Maturing an antibody Fv against heat shock protein 15, one round at a time

The target is heat shock protein 15, a small, strongly charged bacterial protein known to associate with ribosomes. The sequence used here may be only one domain of it.

Target sequence: MRAKEPKDDDKVRLDKWLWAARFYKTRALAKEAIEGGKVHHQGDRCKPSKEPRVGDEYVIRAGFDERTVVVRALSVVRRGAPEAQALYEETAESLARREEAAALRKAGALGVQTDGRPTKKQRRQIQSFRGGQD

The binder is an antibody Fv, made of a heavy chain variable domain (HC) and a light chain variable domain (LC). Residues are numbered sequentially along each chain as shown, not by an antibody numbering scheme.

Starting binder: VH: EVQLVESGGGLVKPGGSLKLSCAASGFTFSIYPMSWVRQTPEKRLELVAHIKANSNNKYYPDTVKGRFTISRDNAKNTLYLQMSSLKSEDTAMYYCTRFEFGKNRKDYWGQGTTLTVSS VL: DIVMTQSHKFMSTSVGDRVSITCKASQDIRKQLAWYQQRPGQSPKLLIYSATNRYTGVPDRFTGSGSGTDFTFTISSVQAEDLAVYYCQQYYLILWTFGGGTKLEIK

Predicted complex (target, then binder):
Amino acid sequence: MRAKEPKDDDKVRLDKWLWAARFYKTRALAKEAIEGGKVHHQGDRCKPSKEPRVGDEYVIRAGFDERTVVVRALSVVRRGAPEAQALYEETAESLARREEAAALRKAGALGVQTDGRPTKKQRRQIQSFRGGQD
Amino acid sequence: EVQLVESGGGLVKPGGSLKLSCAASGFTFSIYPMSWVRQTPEKRLELVAHIKANSNNKYYPDTVKGRFTISRDNAKNTLYLQMSSLKSEDTAMYYCTRFEFGKNRKDYWGQGTTLTVSS
Amino acid sequence: DIVMTQSHKFMSTSVGDRVSITCKASQDIRKQLAWYQQRPGQSPKLLIYSATNRYTGVPDRFTGSGSGTDFTFTISSVQAEDLAVYYCQQYYLILWTFGGGTKLEIK
Repeated sequence: MRAKEPKDDDKVRLDKWLWAARFYKTRALAKEAIEGGKVHHQGDRCKPSKEPRVGDEYVIRAGFDERTVVVRALSVVRRGAPEAQALYEETAESLARREEAAALRKAGALGVQTDGRPTKKQRRQIQSFRGGQD
Repeated sequence: EVQLVESGGGLVKPGGSLKLSCAASGFTFSIYPMSWVRQTPEKRLELVAHIKANSNNKYYPDTVKGRFTISRDNAKNTLYLQMSSLKSEDTAMYYCTRFEFGKNRKDYWGQGTTLTVSS
Repeated sequence: DIVMTQSHKFMSTSVGDRVSITCKASQDIRKQLAWYQQRPGQSPKLLIYSATNRYTGVPDRFTGSGSGTDFTFTISSVQAEDLAVYYCQQYYLILWTFGGGTKLEIK
């Protein structure tokens, strides 16, 4: 039973919600990602027409990032980043994983080795890279 | 163990300003959203500010919007609430909180710090 | 904003009795509802989340029910330590709101 607004014909599709939440730049890309298995709910693949509900948890892959998010609000309108981020809350574990993965990609791109003999330049780059947070 | 310790409360005249602090320990502060919740003398509970972990996105109810600013210093593991244009109805105990949403709900509350706004 | 209404500000009961506290939301919040207990001189403590799930360490005499707009918190056999104020809280929106509280008095 739907208790109040929205009307049952105003049901929000997952592809539109992902686009409104700014996980994908276009609704077509969101649909493509869902059909390509980039979006999971409770370990299962989704359909673009799935109706997300507040409290649902999704795993969303976009580019290098995988985010686990909880739906906090529904919308069919794509606004700016602050409004889009009000539609969901990323889990703390998911955020920690993404930040660690990003740091490792940057260290790998700088050619940093873990053999105990990094160059003096590489040590500074690692420290600068990590120290650039907060 | 998770600890949240508020400080900076006191007596302020109407129109005045005050900054509250919350020292956090026992967890990786930078990855958690944080909030301020107040309890009025009438025992009513109100969220007054919420800040996301990995962005500067901040959220306020209309009762304090434009007067209160939440902020965080992740290097110091400290949450702040800057309050200005204070009114008598801002008199309350202010709690620093860490709420988690999703299938595994967890709550942490500090012991609170008291603000009194009185002539 | 979503307004959370607890129609009774005070309720009086005896040890061993069953008591129920109600909460009404101004709109459908599905099951995104929590119940808190606040004993004198303490911070609020989470008892129930998702309308029906007991938080870790919460005794089974505390239960929650409902969905949508109408919610009930029940203590099946009241104990003396249950003297407290009980609050409902919606977390359906990112700006969550609390009910006005119901003070349970033990005779």

The target site considered here is mixed. Helices supply P82, Q85, A86, A92, L95, A96, E99, Q125 and F129. Strands supply G55, D56, E57, V70, Y88, E89 and E90, and loops supply R53, V54, R72, T91, Q133 and D134. Small greasy patches therefore lie beside acidic side chains (D56, E57, E89, E90, E99, D134) and two basic ones (R53, R72). Nothing was measured in a laboratory: the structures are computed, and each effect was called from a structure prediction model's interface score. In each round, mutations were made on the baseline, meaning the best design so far. For the starting binder, the model gave no pose reliable enough to read contacts from.

The first round tested HC N57D + LC D28L. HC N57 sits in CDR-H2 and LC D28 in CDR-L1, and what either touched could not be read from the baseline. The pair was predicted to destabilize the complex, so the starting binder remained the baseline. The variant gave no reliable pose either. One mutation added a negative charge and the other removed one, and with both made together and no contacts to inspect, the cause stays open.

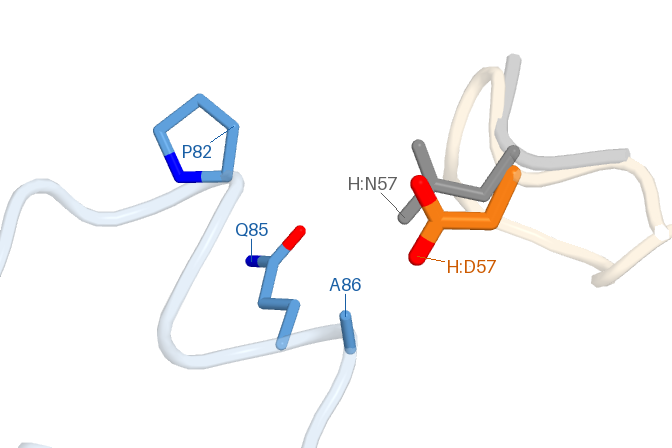
Close-up of HC N57D with the old binder laid onto the new pose, showing the old side chain in gray, the new one in orange and target residues P82, Q85 and A86 in blue. These views use one predicted model apiece and draw its polar contacts as dashes; the description keeps to bonds found in a majority of the models.

The next round changed a single residue in CDR-L3, LC Y92D. The contacts of Y92 were still unknown at this point. The variant ranked lower than the baseline and was not kept. Its own contacts could not be trusted, but the swap replaced a large aromatic ring with a small, negatively charged side chain, and losing that ring's contact surface may have been the cost.

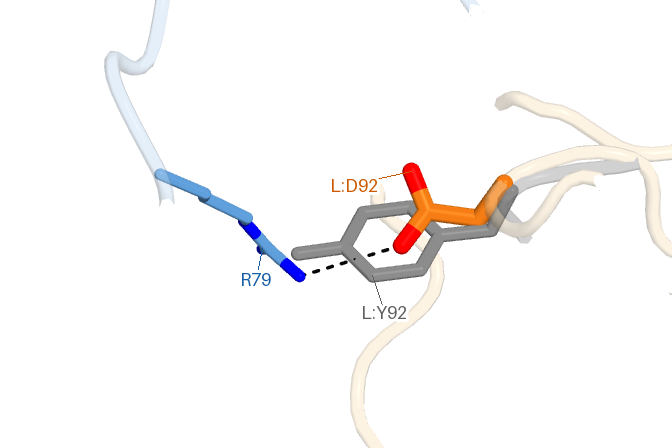
Close-up of LC Y92D with the old binder laid onto the new pose, with target residue R79 drawn.

HC I31V + HC F101T came next, one in CDR-H1 and the other in CDR-H3. Neither original residue had contacts that could be read. Together they were predicted to stabilize the complex, and the double mutant became the new baseline. It also came with a readable pose. HC V31 lay against A92, L95 and A96 of the target, while HC T101 rested against E89 and hydrogen-bonded to the backbone of E90. A likely reason is that valine suits a greasy helix face and threonine brings a hydroxyl to a polar strand, although the round cannot say how much each mutation contributed.

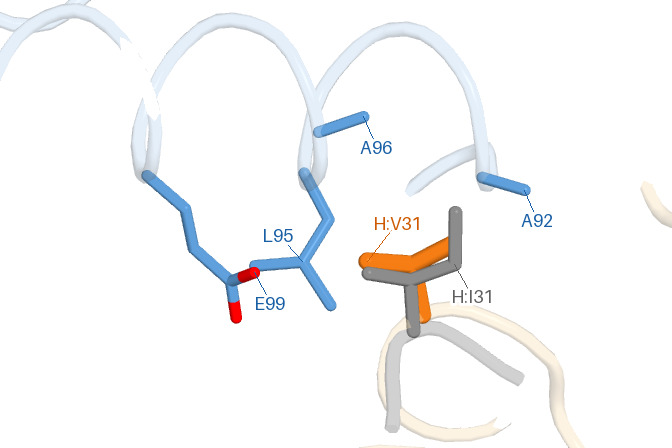
Close-up of HC I31V beside target residues A92, L95, A96 and E99.

Attention returned to CDR-H2 with HC N57V. In the baseline, the side chain of N57 hydrogen-bonded to the backbone of P82 on the target. The mutation was predicted to be neutral, and the baseline was left unchanged. V57 gave up the hydrogen bond and made only slight contact with Q85, while HC K103 gained contact with E57 of the target. Valine's side chain cannot hydrogen-bond, so the lost polar contact may have been offset by small gains elsewhere.

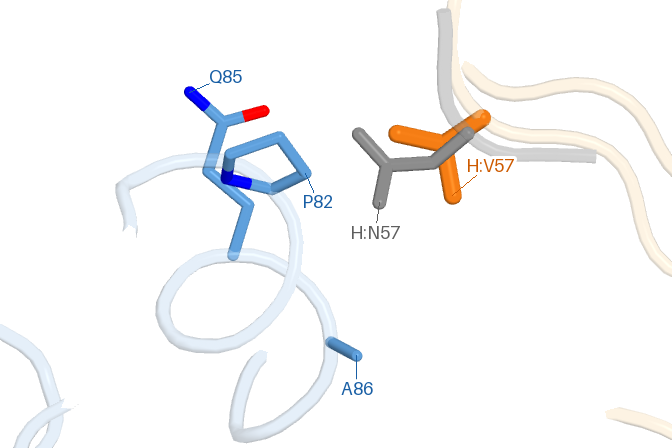
Close-up of HC N57V near target residues P82, Q85 and A86.

The following round paired HC E100Q, in CDR-H3, with LC Y92F, in CDR-L3. E100 had no lasting contact with the target, whereas Y92 lay against V54. The pair was predicted to destabilize the complex strongly and was dropped. No reliable pose remained to examine. Phenylalanine keeps the aromatic ring and loses only the hydroxyl, and E100 had little to lose, so the known contacts do not explain so large a drop, nor do they show which mutation caused it.

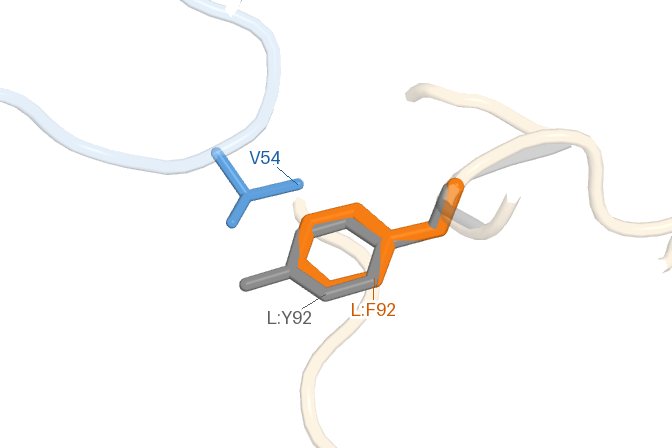
Close-up of LC Y92F laid onto the earlier design's pose, with target residue V54 drawn.

HC A53T then tested a slightly larger side chain in CDR-H2. A53 made only a light contact with L95 of the target. The variant ranked far lower, and the baseline stood. The model no longer gave a reliable pose. Threonine is bulkier than alanine and carries a polar hydroxyl, so a plausible reading is that this spot near L95 has little room for extra size.

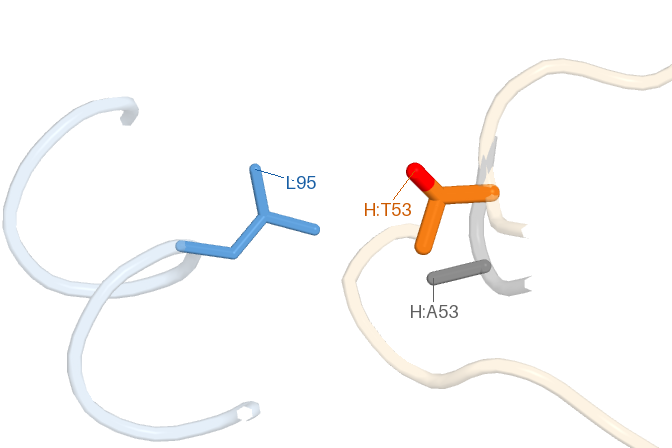
Close-up of HC A53T near target residue L95.

In CDR-H3, HC T101D replaced the threonine that rested against E89 and hydrogen-bonded to the backbone of E90. The mutation was predicted to destabilize the complex, and T101 stayed in the baseline. The variant's pose was not reliable enough to list contacts. Aspartate is negatively charged, and placing it beside two glutamates would be expected to cause repulsion.

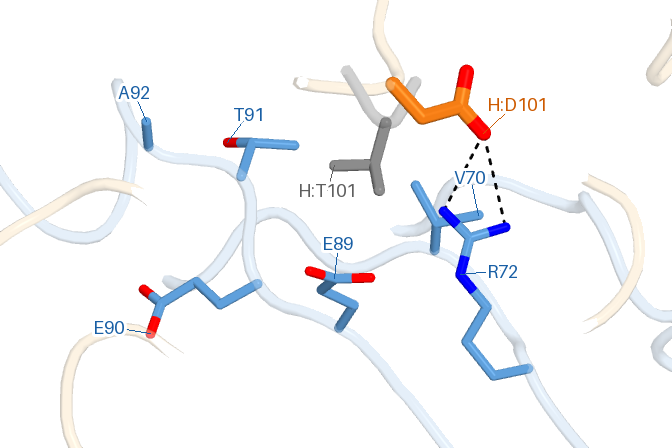
Close-up of HC T101D among target residues V70, R72, E89, E90, T91 and A92.

Two positions earlier in the same loop, HC F99Y was tried. F99 touched R72 and E89 of the target only lightly. The variant ranked higher and became the new baseline. Y99 formed a hydrogen bond with R72, and HC K103 gained contact with E57. Tyrosine keeps the aromatic ring and adds a hydroxyl, which probably gave the arginine a polar partner that phenylalanine could not offer.

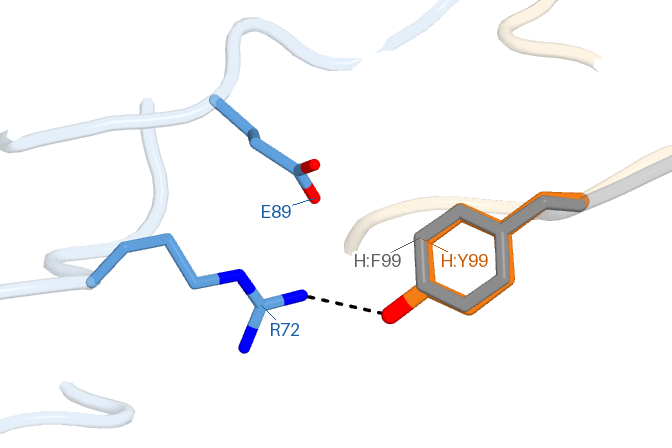
Close-up of HC F99Y near target residues R72 and E89.

The light chain was next, with LC R30F in CDR-L1. R30 formed a salt bridge with D56, hydrogen-bonded to the backbone of V54 and lay along R53, despite the like charge there. Replacing it was predicted to destabilize the complex, so R30 was retained. F30 kept only a slight contact with R53, and HC K52 also lost its contact with E89. Phenylalanine has no charge with which to pair with D56, which fits the lower rank.

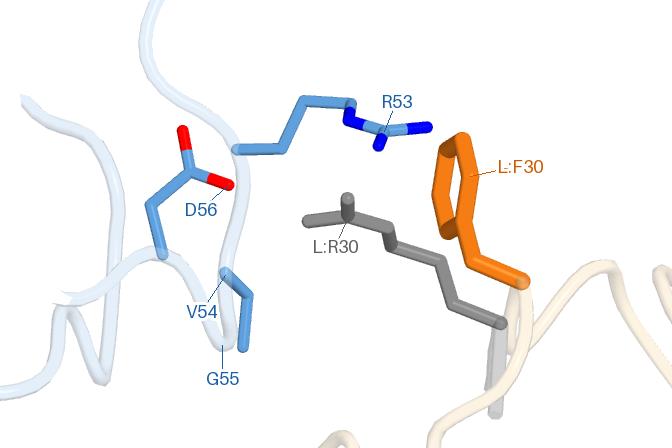
Close-up of LC R30F near target residues R53, V54, G55 and D56.

HC K52Q changed a CDR-H2 residue whose side chain hydrogen-bonded to the backbone of Q85 and Y88 and lay against E89. The mutation was predicted to stabilize the complex and was carried forward as the new baseline. Q52 kept the hydrogen bond to the backbone of Q85, and HC N56 gained one with the side chain of Q85. Charge alone would have favored lysine near E89, and the contacts do not fully explain the gain. They do suggest that an uncharged polar side chain can serve here.

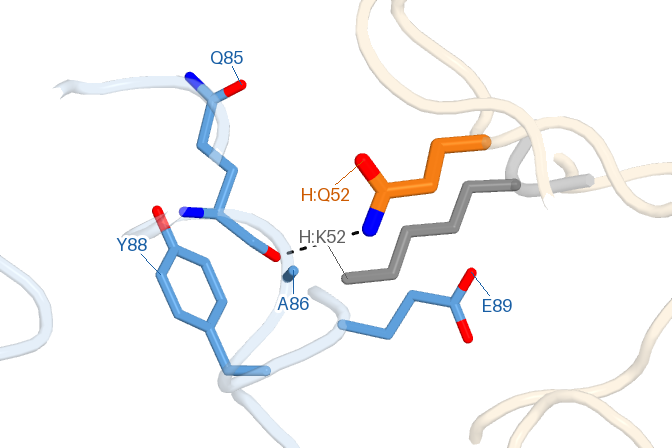
Close-up of HC K52Q near target residues Q85, A86, Y88 and E89.

LC R30K + LC Y91F followed, in CDR-L1 and CDR-L3. R30 still held its salt bridge with D56 and its hydrogen bond to the backbone of V54, while Y91 touched R72 only lightly. The pair ranked lower, leaving the baseline as it was. K30 kept its positive charge but was left near the like-charged R53 without the salt bridge, and F91 touched R72 as lightly as before. The pose also shifted: HC Y32 reached F129 and HC T101 met E90, while LC I94 lost R72. Losing arginine's contacts is a reasonable suspect, but the shift and the second mutation prevent a firm assignment.

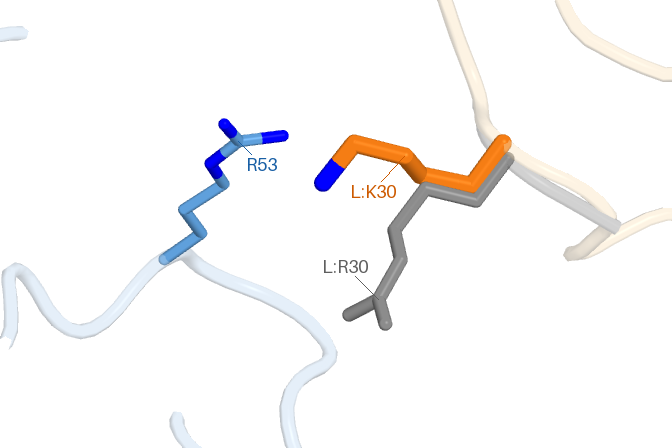
Close-up of LC R30K with the old binder laid onto the new pose, near target residue R53.

The next round combined HC V31F with HC Y99R. V31 lay against A92, L95 and A96, and Y99 both hydrogen-bonded to R72 and rested against it. The double mutant was predicted to be neutral overall, and the baseline did not change. F31 kept the three helix contacts and added E99, whereas R99 had no lasting contact, perhaps because its charge matches that of R72. The pose moved as well. HC S55 gained contact with Q85, while HC N56 lost its hydrogen bond to Q85 and HC T101 lost V70 and T91. Any individual gain or loss is hidden in the combined result.

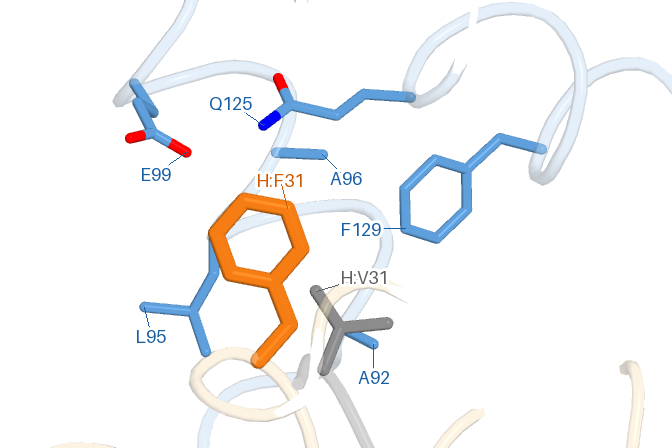
Close-up of HC V31F among target residues A92, L95, A96, E99, Q125 and F129.

HC Q52K + LC R30E restored the earlier lysine in CDR-H2 and reversed the charge in CDR-L1. Q52 hydrogen-bonded to the backbone of Q85, and R30 held its salt bridge with D56. Together the mutations were predicted to destabilize the complex strongly, so neither was kept. No reliable pose was left. Glutamate would be expected to repel D56 where arginine had attracted it, but the round does not separate that effect from the return of lysine.

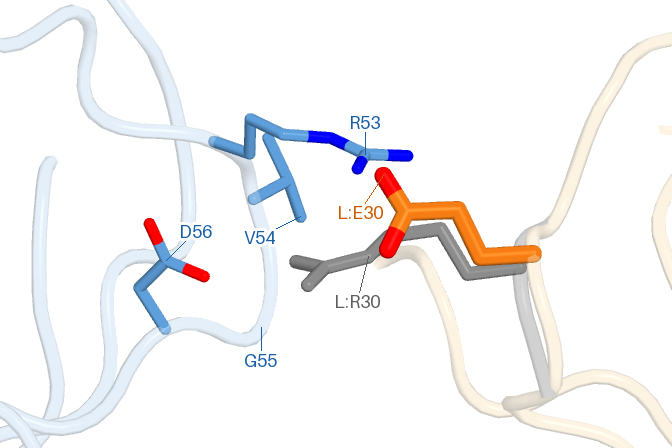
Close-up of LC R30E laid onto the earlier design's pose, near target residues R53, V54, G55 and D56.

HC N57V was then tried again, this time with LC Y91A. On this baseline, N57 still hydrogen-bonded to the backbone of P82, and Y91 touched R72 lightly. The pair was predicted to stabilize the complex and became the baseline. V57 now rested against Q85 and A86, and A91 made no lasting contact. HC Y59 gained a hydrogen bond to the backbone of A86 and HC T101 gained one with E89, while HC Q52 lost its bond to the backbone of Q85 and LC I94 lost R72. Valine's greasy side chain may suit A86, yet N57V alone had been neutral on an earlier baseline, so the gain could depend on the partner mutation or the changed background.

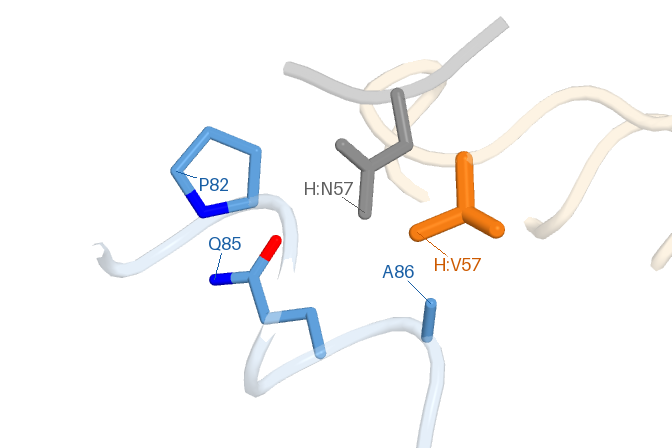
Close-up of HC N57V near target residues P82, Q85 and A86.

HC P33H + LC Q32L changed one residue in CDR-H1 and one in CDR-L1. P33 rested against E89, and Q32 made slight contact with V54 and G55. The pair ranked higher than the baseline and replaced it. H33 kept its place against E89 and added a hydrogen bond to the backbone of E90, while L32 touched the same two residues as lightly as before. HC Y32 also reached F129, HC Q52 regained its hydrogen bond to the backbone of Q85, and HC N56 settled against Q85, whereas LC L93 lost contact with K4. Histidine's side chain can hydrogen-bond and proline's cannot, which may account for part of the gain, though LC Q32L was never tested alone.

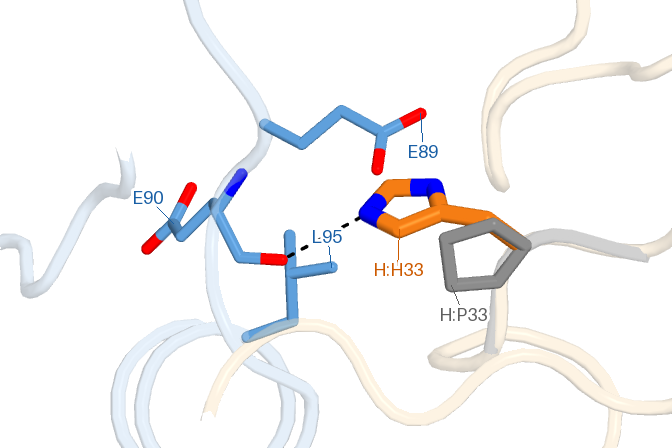
Close-up of HC P33H with the old binder laid onto the new pose, near target residues E89, E90 and L95.

That design was the overall best, and it ranked far higher than the starting binder, with a confidently predicted interface. It carries HC I31V, P33H, K52Q, N57V, F99Y and F101T, together with LC Q32L and Y91A.

Final binder: VH: EVQLVESGGGLVKPGGSLKLSCAASGFTFSVYHMSWVRQTPEKRLELVAHIQANSNVKYYPDTVKGRFTISRDNAKNTLYLQMSSLKSEDTAMYYCTRYETGKNRKDYWGQGTTLTVSS VL: DIVMTQSHKFMSTSVGDRVSITCKASQDIRKLLAWYQQRPGQSPKLLIYSATNRYTGVPDRFTGSGSGTDFTFTISSVQAEDLAVYYCQQAYLILWTFGGGTKLEIK

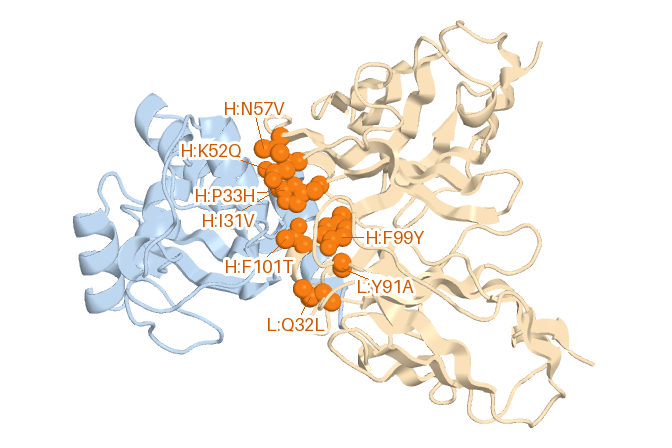
The whole final complex, with the target in pale blue, the binder in pale orange and the side chains that differ from the start as orange spheres.

What does this target want from a binder? The predictions favor a heavy chain that covers the helix and the acidic strand, with the light chain holding the loop around V54. At HC 31, a greasy side chain suits A92, L95 and A96. Valine is in the best design, and phenylalanine was neutral when paired with another mutation. HC 53 seems to need something as small as alanine. At HC 57, valine can rest against Q85 and A86, but its benefit appeared only alongside LC Y91A, and aspartate ranked lower in a pair.

Near E89 and E90, the predictions favor neutral polar groups: threonine at HC 101, where aspartate ranked lower, and glutamine at HC 52, which ranked higher than lysine. Histidine at HC 33 also fits this pattern, with the doubt that comes from a paired test. HC H50, present from the start, adds a hydrogen bond to E89. At HC 99, tyrosine ranked higher than phenylalanine, while arginine lost contact with R72.

On the light chain, arginine at position 30 is the best supported choice. Phenylalanine ranked lower alone, and lysine and glutamate ranked lower in pairs. Tyrosine at LC 92 lies against V54, and both replacements ranked lower, although phenylalanine was tested only in a pair. Elsewhere in the final model, HC R105 forms a salt bridge with D134.

The main things to avoid are new negative charges facing E89, E90 or D56, extra bulk at HC 53, and the loss of LC R30. LC 28, 32 and 91 and HC 100 were changed only in pairs, so their separate effects remain unknown. All of this describes what a model prefers, and whether any of these designs binds is still to be tested.